# A nanobody against ENY2, edit by edit

The target is the transcription and mRNA export factor ENY2.

Target sequence: MSREQNNTIRNSINAKLIETGERERLREALQLKLVECGWTKEVTAHCQEIVKKRGFENISIDELVAELVPKSRALVPNQVKKELLESIRLFLAKQNNL

Starting nanobody, with residues numbered straight along the chain: QVQLQESGGGLVQAGGSLRLSCAASGNVFDILISGWYRQAPGKERELVAGITSDSLTNYADSVKGRFTISRDNAKNTVYLQMNSLKPEDTAVYYCAVLVLFDDVGDLLTVYWGQGTQVTVSS

Predicted structure:
Amino acid sequence: MSREQNNTIRNSINAKLIETGERERLREALQLKLVECGWTKEVTAHCQEIVKKRGFENISIDELVAELVPKSRALVPNQVKKELLESIRLFLAKQNNL
Amino acid sequence: QVQLQESGGGLVQAGGSLRLSCAASGNVFDILISGWYRQAPGKERELVAGITSDSLTNYADSVKGRFTISRDNAKNTVYLQMNSLKPEDTAVYYCAVLVLFDDVGDLLTVYWGQGTQVTVSS
């Protein structure tokens, strides 16, 4: 499978997710799962910790994001990642009659 | 897509007051940081006031005691109450928000408003 064939498949998948409204549904489901597992509270606490340590006067919003994003992405539970990927696979199976 | 709508700018006499509003629309789950920035002609954009989701506030030294930042979570709106305005406060005021989730699936995205002009005459 060539790199060009993989990019074409990815673009087709993304287009189907957008056109069917499935991307919005998956986003809402992800938000709910992340709230339920406590991720939002952990990220909020991490944000407050950075602001307390650096002082709000001493960090721009862009610098805050640069520090916050890597840790916050690492905090996403593997189970939530697996559930999202499974939802995408099930959607694609319905669209492609696998 | 998240969009910010700023309002409340205008022309005001020195010593007067204005209240700026910044309403976030779209499918916004949580706003972690809201801030007001300003840019006067020929100057760099500077932080005026910031507020975290747990209501920790901060102000530039030049506006402390005169400006108050606040938020209304039910409306996804952040406000800047500006009292005792001075000609030096003349600038374009921008709101910015750090959003936990946006409508395209990105996490921790910064959005900026288009800006609202505040002009303080003597």
């Amino acid at each position: 499978m060539s790199r060009e064939q993989n990019n074409t498949i990815r673009n087709s998948i993304n287009a189907k997710l957008i056109e069917t409204g499935e991307r919005e549904r998956l986003r809402e489901a992800l938000q709910l799962k992340l709230v339920e597992c406590g991720w939002t509270k952990e990220v909020t606490a991490h944000c407050q910790e950075i602001v307390k340590k650096r002082g709000f006067e001493n960090i721009s919003i862009d610098e805050l994001v640069a520090e916050l994003v890597p840790k916050s992405r690492a905090l996403v539970p593997n189970q939530v990642k697996k559930e999202l990927l499974e939802s995408i696979r099930l959607f694609l199976a319905k669209q492609n009659n696998l | 897509q998240v969009q910010l709508q700023e309002s409340g700018g205008g022309l005001v006499q020195a010593g007067g007051s204005l209240r700026l509003s910044c309403a976030a629309s779209g499918n916004v789950f949580d706003i972690l940081i809201s801030g007001w920035y300003r840019q006067a002609p020929g100057k760099e954009r500077e932080l005026v006031a910031g507020i975290t989701s747990d209501s920790l506030t901060n102000y530039a030294d030049s506006v402390k005691g005169r400006f108050t930042i606040s938020r209304d979570n039910a409306k996804n709106t952040v406000y800047l109450q500006m009292n005792s305005l001075k000609p030096e406060d003349t600038a374009v005021y921008y709101c910015a928000v750090l959003v936990l989730f946006d409508d395209v699936g990105d996490l921790l995205t910064v959005y900026w408003g288009q800006g609202t002009q505040v002009t303080v005459s003597s």

All structures and outcomes described here were computed by a structure prediction model, and none has been confirmed by experiment.

## L56→V

This edit in the CDR2 loop gave a variant that was about as good a predicted binder as the starting design, which therefore stayed the current lead. The binder's L56 made only slight contact with the target's F56, and V56 made no lasting contact at all. Both side chains are apolar and valine is merely shorter, so little was probably at stake at this edge of the interface.

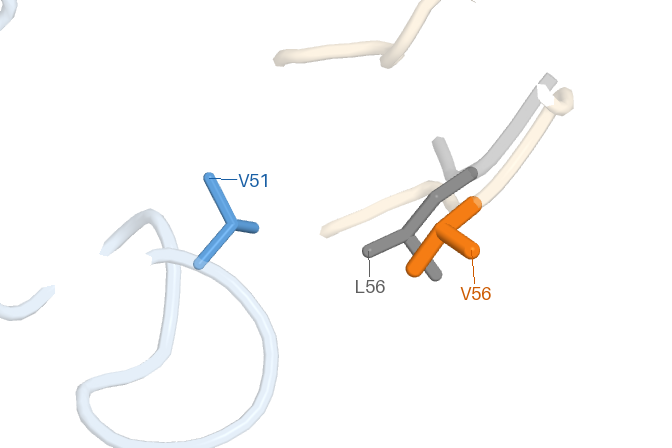
Close-up of L56→V, with the old side chain in gray, the new one in orange and the target's V51 in blue. Only one of the repeated predictions is pictured each time, with dashes for its possible hydrogen bonds; the text counts only contacts that most of the models share.

## S53→T

Also in CDR2, S53→T left predicted binding roughly level with the current lead, and it was not carried forward. S53 had lightly touched the target's T44 and Q48, while T53 kept only the light touch on Q48. Serine and threonine both carry a hydroxyl group, which may be why so little changed.

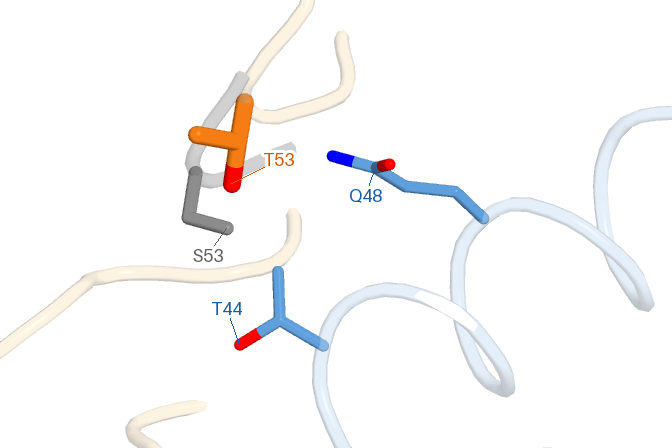
Close-up of S53→T beside the target's T44 and Q48.

## N27→L, I33→L and T57→D

Together, these edits made a poorer predicted binder than the current lead, and all were dropped. In CDR1, the binder's N27 had hydrogen-bonded to the target's E24 and rested on R27, while I33 sat among C47, F56, I61 and L64. In CDR2, T57 had only grazed F56. The model could not place the new side chains reliably, so their contacts cannot be read. Leucine's side chain cannot hydrogen-bond, so losing the link to E24 is one plausible cost, but the edits were not tested apart.

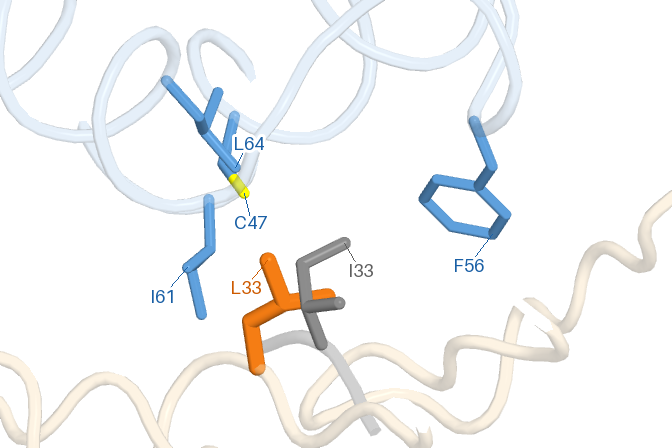
Close-up of I33→L, with the target's C47, F56, I61 and L64.

## I33→W

Tested alone, I33→W was a poorer predicted binder, and the current lead kept its isoleucine. That CDR1 side chain filled an apolar site formed by the target's C47, F56, I61 and L64. No trustworthy position emerged for W33. Tryptophan is much larger than isoleucine, so it may simply have been too big for a site that was already occupied on several sides.

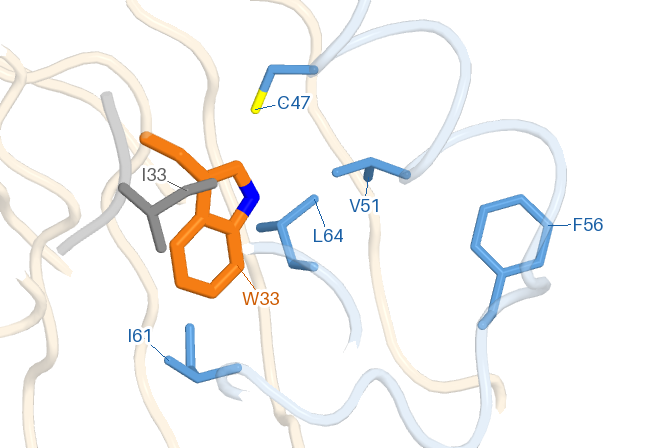
Close-up of I33→W, with the target's C47, V51, F56, I61 and L64.

## D102→L and V110→I

This pair of CDR3 edits also yielded a poorer predicted binder, and neither was kept. In the current lead, D102 came only lightly against the target's R27, and V110 lay on I61. Neither replacement was placed with confidence. Both new side chains are larger than the ones they replaced, so crowding is a reasonable suspicion, though the pair does not show which edit mattered more.

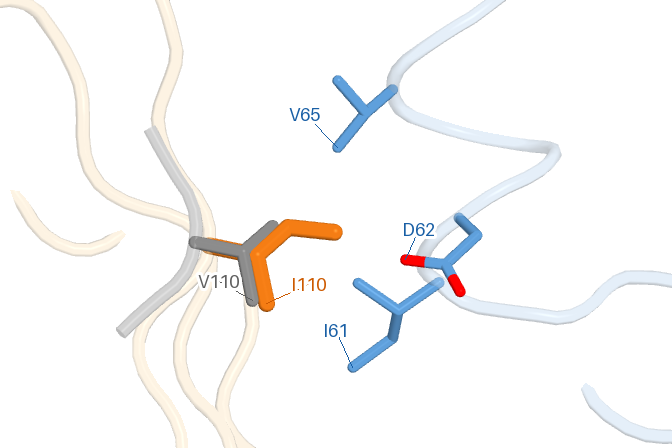
Close-up of V110→I, with the target's I61, D62 and V65.

## F29→S and F101→G

With F29→S in CDR1 and F101→G in CDR3, the variant was a poorer predicted binder than the current lead, which was left unchanged. F29 had rested on the target's Q31. F101 had reached further, covering Q31, L34, W39 and T40. The model gave no dependable placement for S29 or G101. The edits removed two large aromatic side chains at once, and that combined loss of apolar surface probably hurt, but the share due to each is unknown.

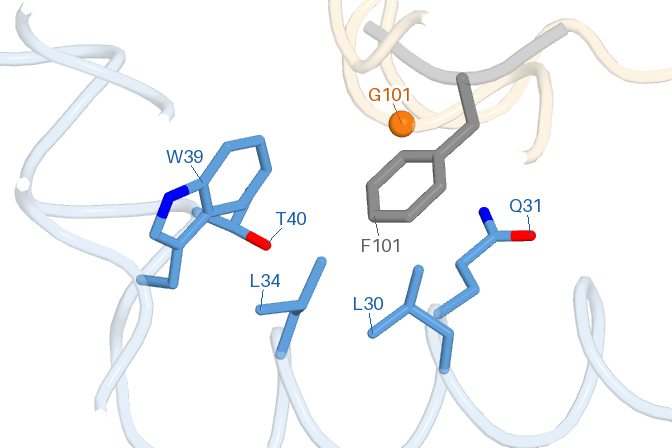
Close-up of F101→G, with the target's L30, Q31, L34, W39 and T40.

## G50→L and G105→E

These edits, one in CDR2 and one in CDR3, produced a poorer predicted binder, so both glycines stayed. G50 had made slight contact with the target's F56, and G105 with R27. Where L50 and E105 would settle was not clear from the model. Glycine has no side chain, so the bulk of leucine may have been hard to fit next to F56. The acidic E105 might have been expected to suit the basic R27, but any such benefit did not rescue the pair.

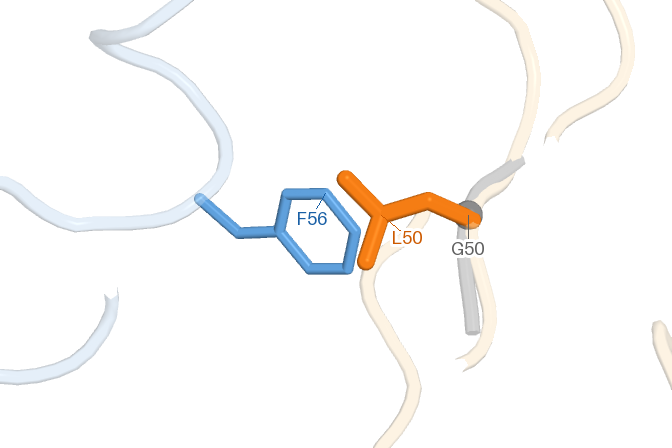
Close-up of G50→L near the target's F56, with the variant laid onto the earlier design's pose.

## F29→I

On its own, F29→I was a better predicted binder, and I29 became part of the current lead. The direct contact does not explain this: F29 had rested on the target's Q31, whereas I29 only skimmed it. The changes came elsewhere. The binder's L32 now lay on C47, D54 formed a salt bridge with the target's K52, and L98 reached L64. A smaller apolar side chain may have let the surrounding loops settle closer, though that is only an inference.

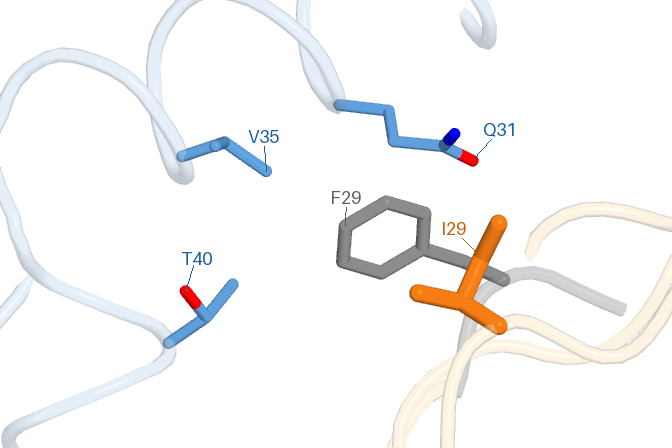
Close-up of F29→I, with the target's Q31, V35 and T40.

## S53→A, F101→Q and L108→V

Combined, these edits gave a poorer predicted binder than the current lead, and none was retained. In CDR2, S53 had hydrogen-bonded to the target's Q48, and A53 made no lasting contact. In CDR3, F101 had covered Q31, L34, W39 and T40, while Q101 touched nothing consistently. V108 kept L108's contact with L68 but lost the one with V69. Elsewhere, I33 came away from L64 and a backbone hydrogen bond from V104 to R23 disappeared. New contacts from G105's backbone to R73 and from V110 to V65 apparently did not make up for these losses, which cannot be divided among the edits.

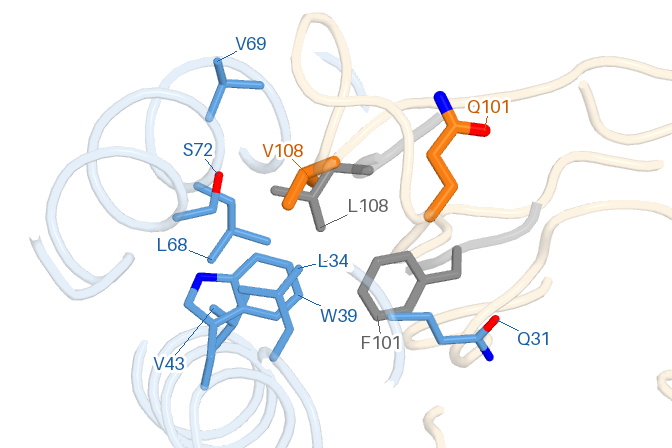
Close-up of L108→V and F101→Q, with the target's Q31, L34, W39, V43, L68, V69 and S72.

## D102→A and L108→V

This CDR3 pair was a far better predicted binder, and both edits joined I29 in the current lead. At the edited positions, contact actually shrank: D102's light touch on the target's R27 vanished, and V108 kept L68 but not V69. Around them, L98 gained L68, while F101 moved off W39 and T40 and onto R27 and L30. Both new side chains are smaller, which may have given CDR3 room to rearrange. The contacts alone do not account for so large a gain, and the two edits were not separated.

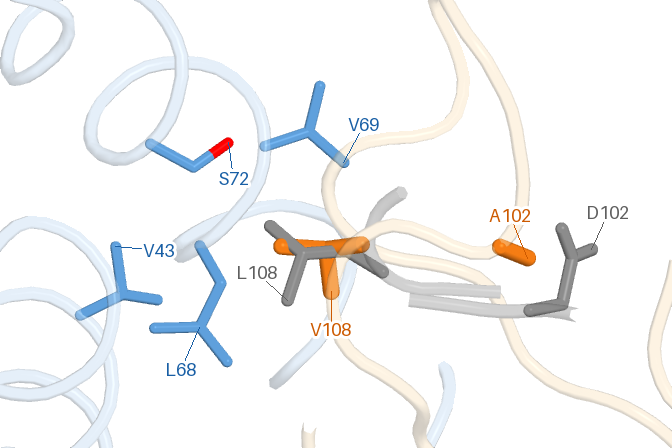
Close-up of L108→V and D102→A, with the target's V43, L68, V69 and S72.

## L100→H, D103→P and V110→L

All in CDR3, these edits made a far poorer predicted binder, and the current lead stood. H100 looked promising by itself: it kept L100's packing against the target's W39, T40 and V43, and its side chain added hydrogen bonds to T44 and to the backbone of T40. L110 reached V65 as well as I61, and D106 formed a salt bridge with R73. Against that, D103 had held a salt bridge with R23, which uncharged proline could not keep; P103 offered only a backbone hydrogen bond to R27. L98 also lost I61 and L68, and V104 lost R27. The missing salt bridge is a likely contributor, but not a proven one.

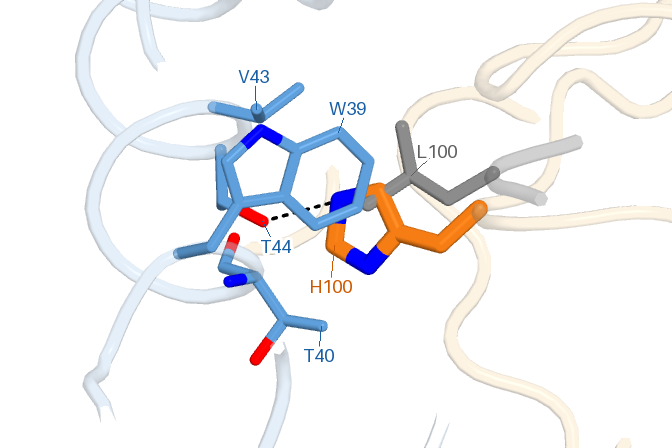
Close-up of L100→H, with the target's W39, T40, V43 and T44.

## V104→L

Predicted binding barely moved with V104→L in CDR3, so valine remained in the current lead. V104 had rested on the target's R27, while the longer L104 spread over R23, L26, R27 and L30, and V110 gained V65. Why this wider contact brought no predicted benefit is not clear from the structure.

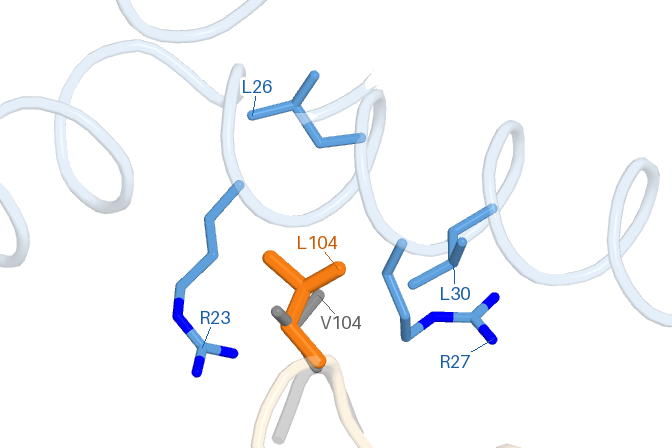
Close-up of V104→L, with the target's R23, L26, R27 and L30.

## I51→L, N58→E and L100→F

These edits, two in CDR2 and the last in CDR3, led to a far poorer predicted binder, and the current lead did not change. I51 had made slight contact with the target's F56, N58 had lain against F56 and E57, and L100 had nestled among W39, T40 and V43. None of the replacements could be placed reliably. E58 would bring a negative charge toward the target's own acidic E57, a plausible source of repulsion, but the blame cannot be assigned to one edit.

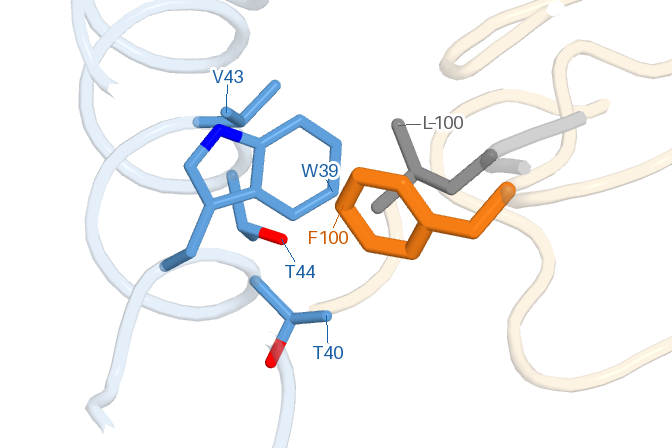
Close-up of L100→F, with the target's W39, T40, V43 and T44.

## G50→D and N58→G

Both in CDR2, these edits gave a far poorer predicted binder and were discarded. G50 had lightly met the target's F56, and N58 had lain against F56 and E57. Neither D50 nor G58 had a dependable modelled position. Glycine has no side chain with which to replace asparagine's contacts, so that loss probably contributed, alongside whatever D50 cost.

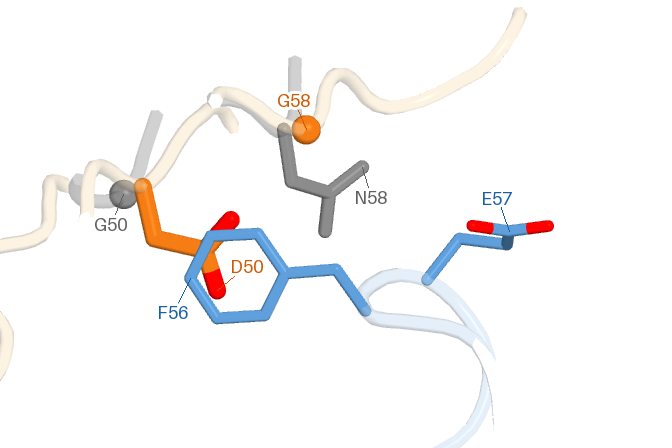
Close-up of N58→G and G50→D, with the target's F56 and E57.

## D30→K, T52→L and F101→Q

This combination was a better predicted binder, and all its edits entered the current lead. In CDR1, D30 had only brushed the target's T44, while K30 lay against T40. In CDR2, T52 had met F56 alone, but L52 covered Q48, V51 and F56. In CDR3, F101 gave up R27, L30, Q31 and L34, and Q101 made no lasting contact. Nearby, A102 moved onto L30 and Q31, and I29 reached L34. There were losses too: I33 left C47, and both S53's hydrogen bond and D54's packing at Q48 disappeared. The larger apolar L52 offers the most readable reason for the gain, but it was never tested alone.

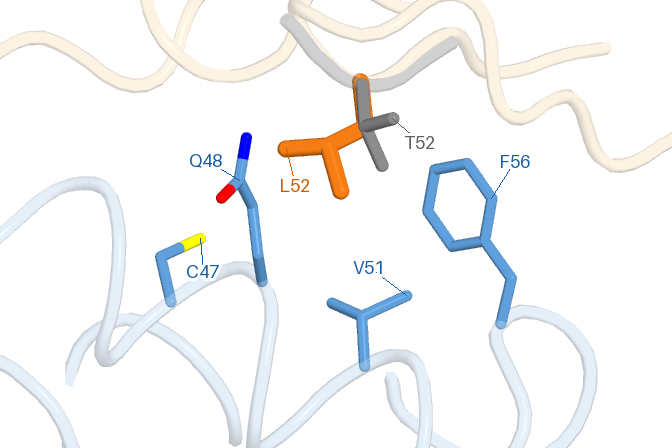
Close-up of T52→L, with the target's C47, Q48, V51 and F56.

## I51→L, T57→I and L107→Y

With these edits, two in CDR2 and one in CDR3, the variant matched the current lead as a predicted binder, and none was adopted. L51 and I57 touched the target's F56 as lightly as I51 and T57 had. L107 had lain on W39 and R73, and Y107 extended to L34 and V76 as well. Tyrosine's larger ring explains the wider reach, but not why it brought no predicted advantage.

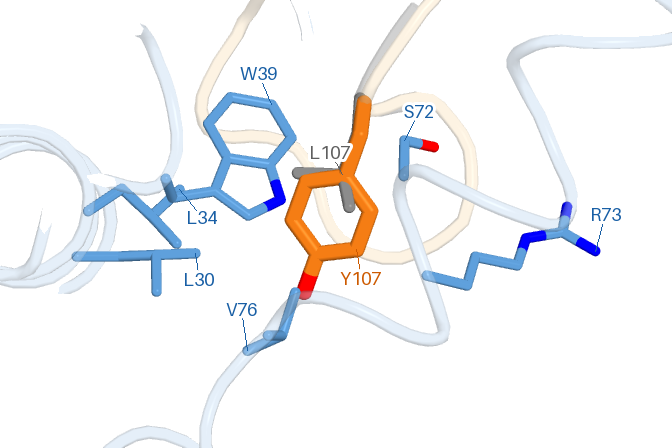
Close-up of L107→Y, with the target's L30, L34, W39, S72, R73 and V76.

## The design that came out on top

The best design overall carried F29→I, D30→K, T52→L, F101→Q, D102→A and L108→V, and was a far better predicted binder than the starting nanobody.

Final sequence: QVQLQESGGGLVQAGGSLRLSCAASGNVIKILISGWYRQAPGKERELVAGILSDSLTNYADSVKGRFTISRDNAKNTVYLQMNSLKPEDTAVYYCAVLVLQADVGDLVTVYWGQGTQVTVSS

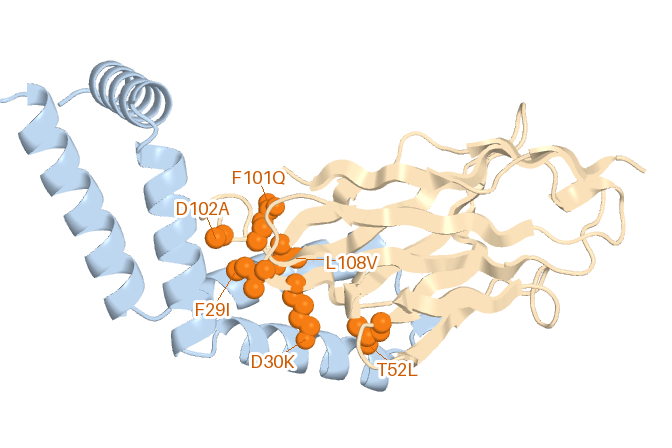
The whole final complex, with the target in pale blue, the binder in pale orange and the side chains that differ from the start as orange spheres.

## What ENY2 wants from a binder

The predictions favor a mostly apolar binding surface. At the binder's position 33, they favor isoleucine, which faces the target's F56 and L64; tryptophan was clearly poorer. Nearby, L98 spans I61, L64, V65 and L68, and L52 covers V51 and F56, although L52 was tested only in company. L100 sits against W39, T40 and V43, and both groups of edits that replaced it fared far worse.

Smaller side chains were favored in places. Isoleucine beat phenylalanine at 29, the one gain traced to a single edit. A102 and V108 arrived together with a large gain, yet V108 also appeared in a losing group, so its own value is uncertain. The same caution applies to Q101, which featured in both a poorer and a better variant.

At 58, the predictions favor keeping asparagine, whose side chain reaches F56 and E57; groups containing glutamate or glycine there fell far behind. It also seems wise to leave G50 without a side chain, to avoid larger residues at V110 and to keep D103, though each of these warnings comes from edits made in combination. Finally, more contact did not reliably mean better predicted binding: L104 and Y107 both touched more of the target without any predicted gain.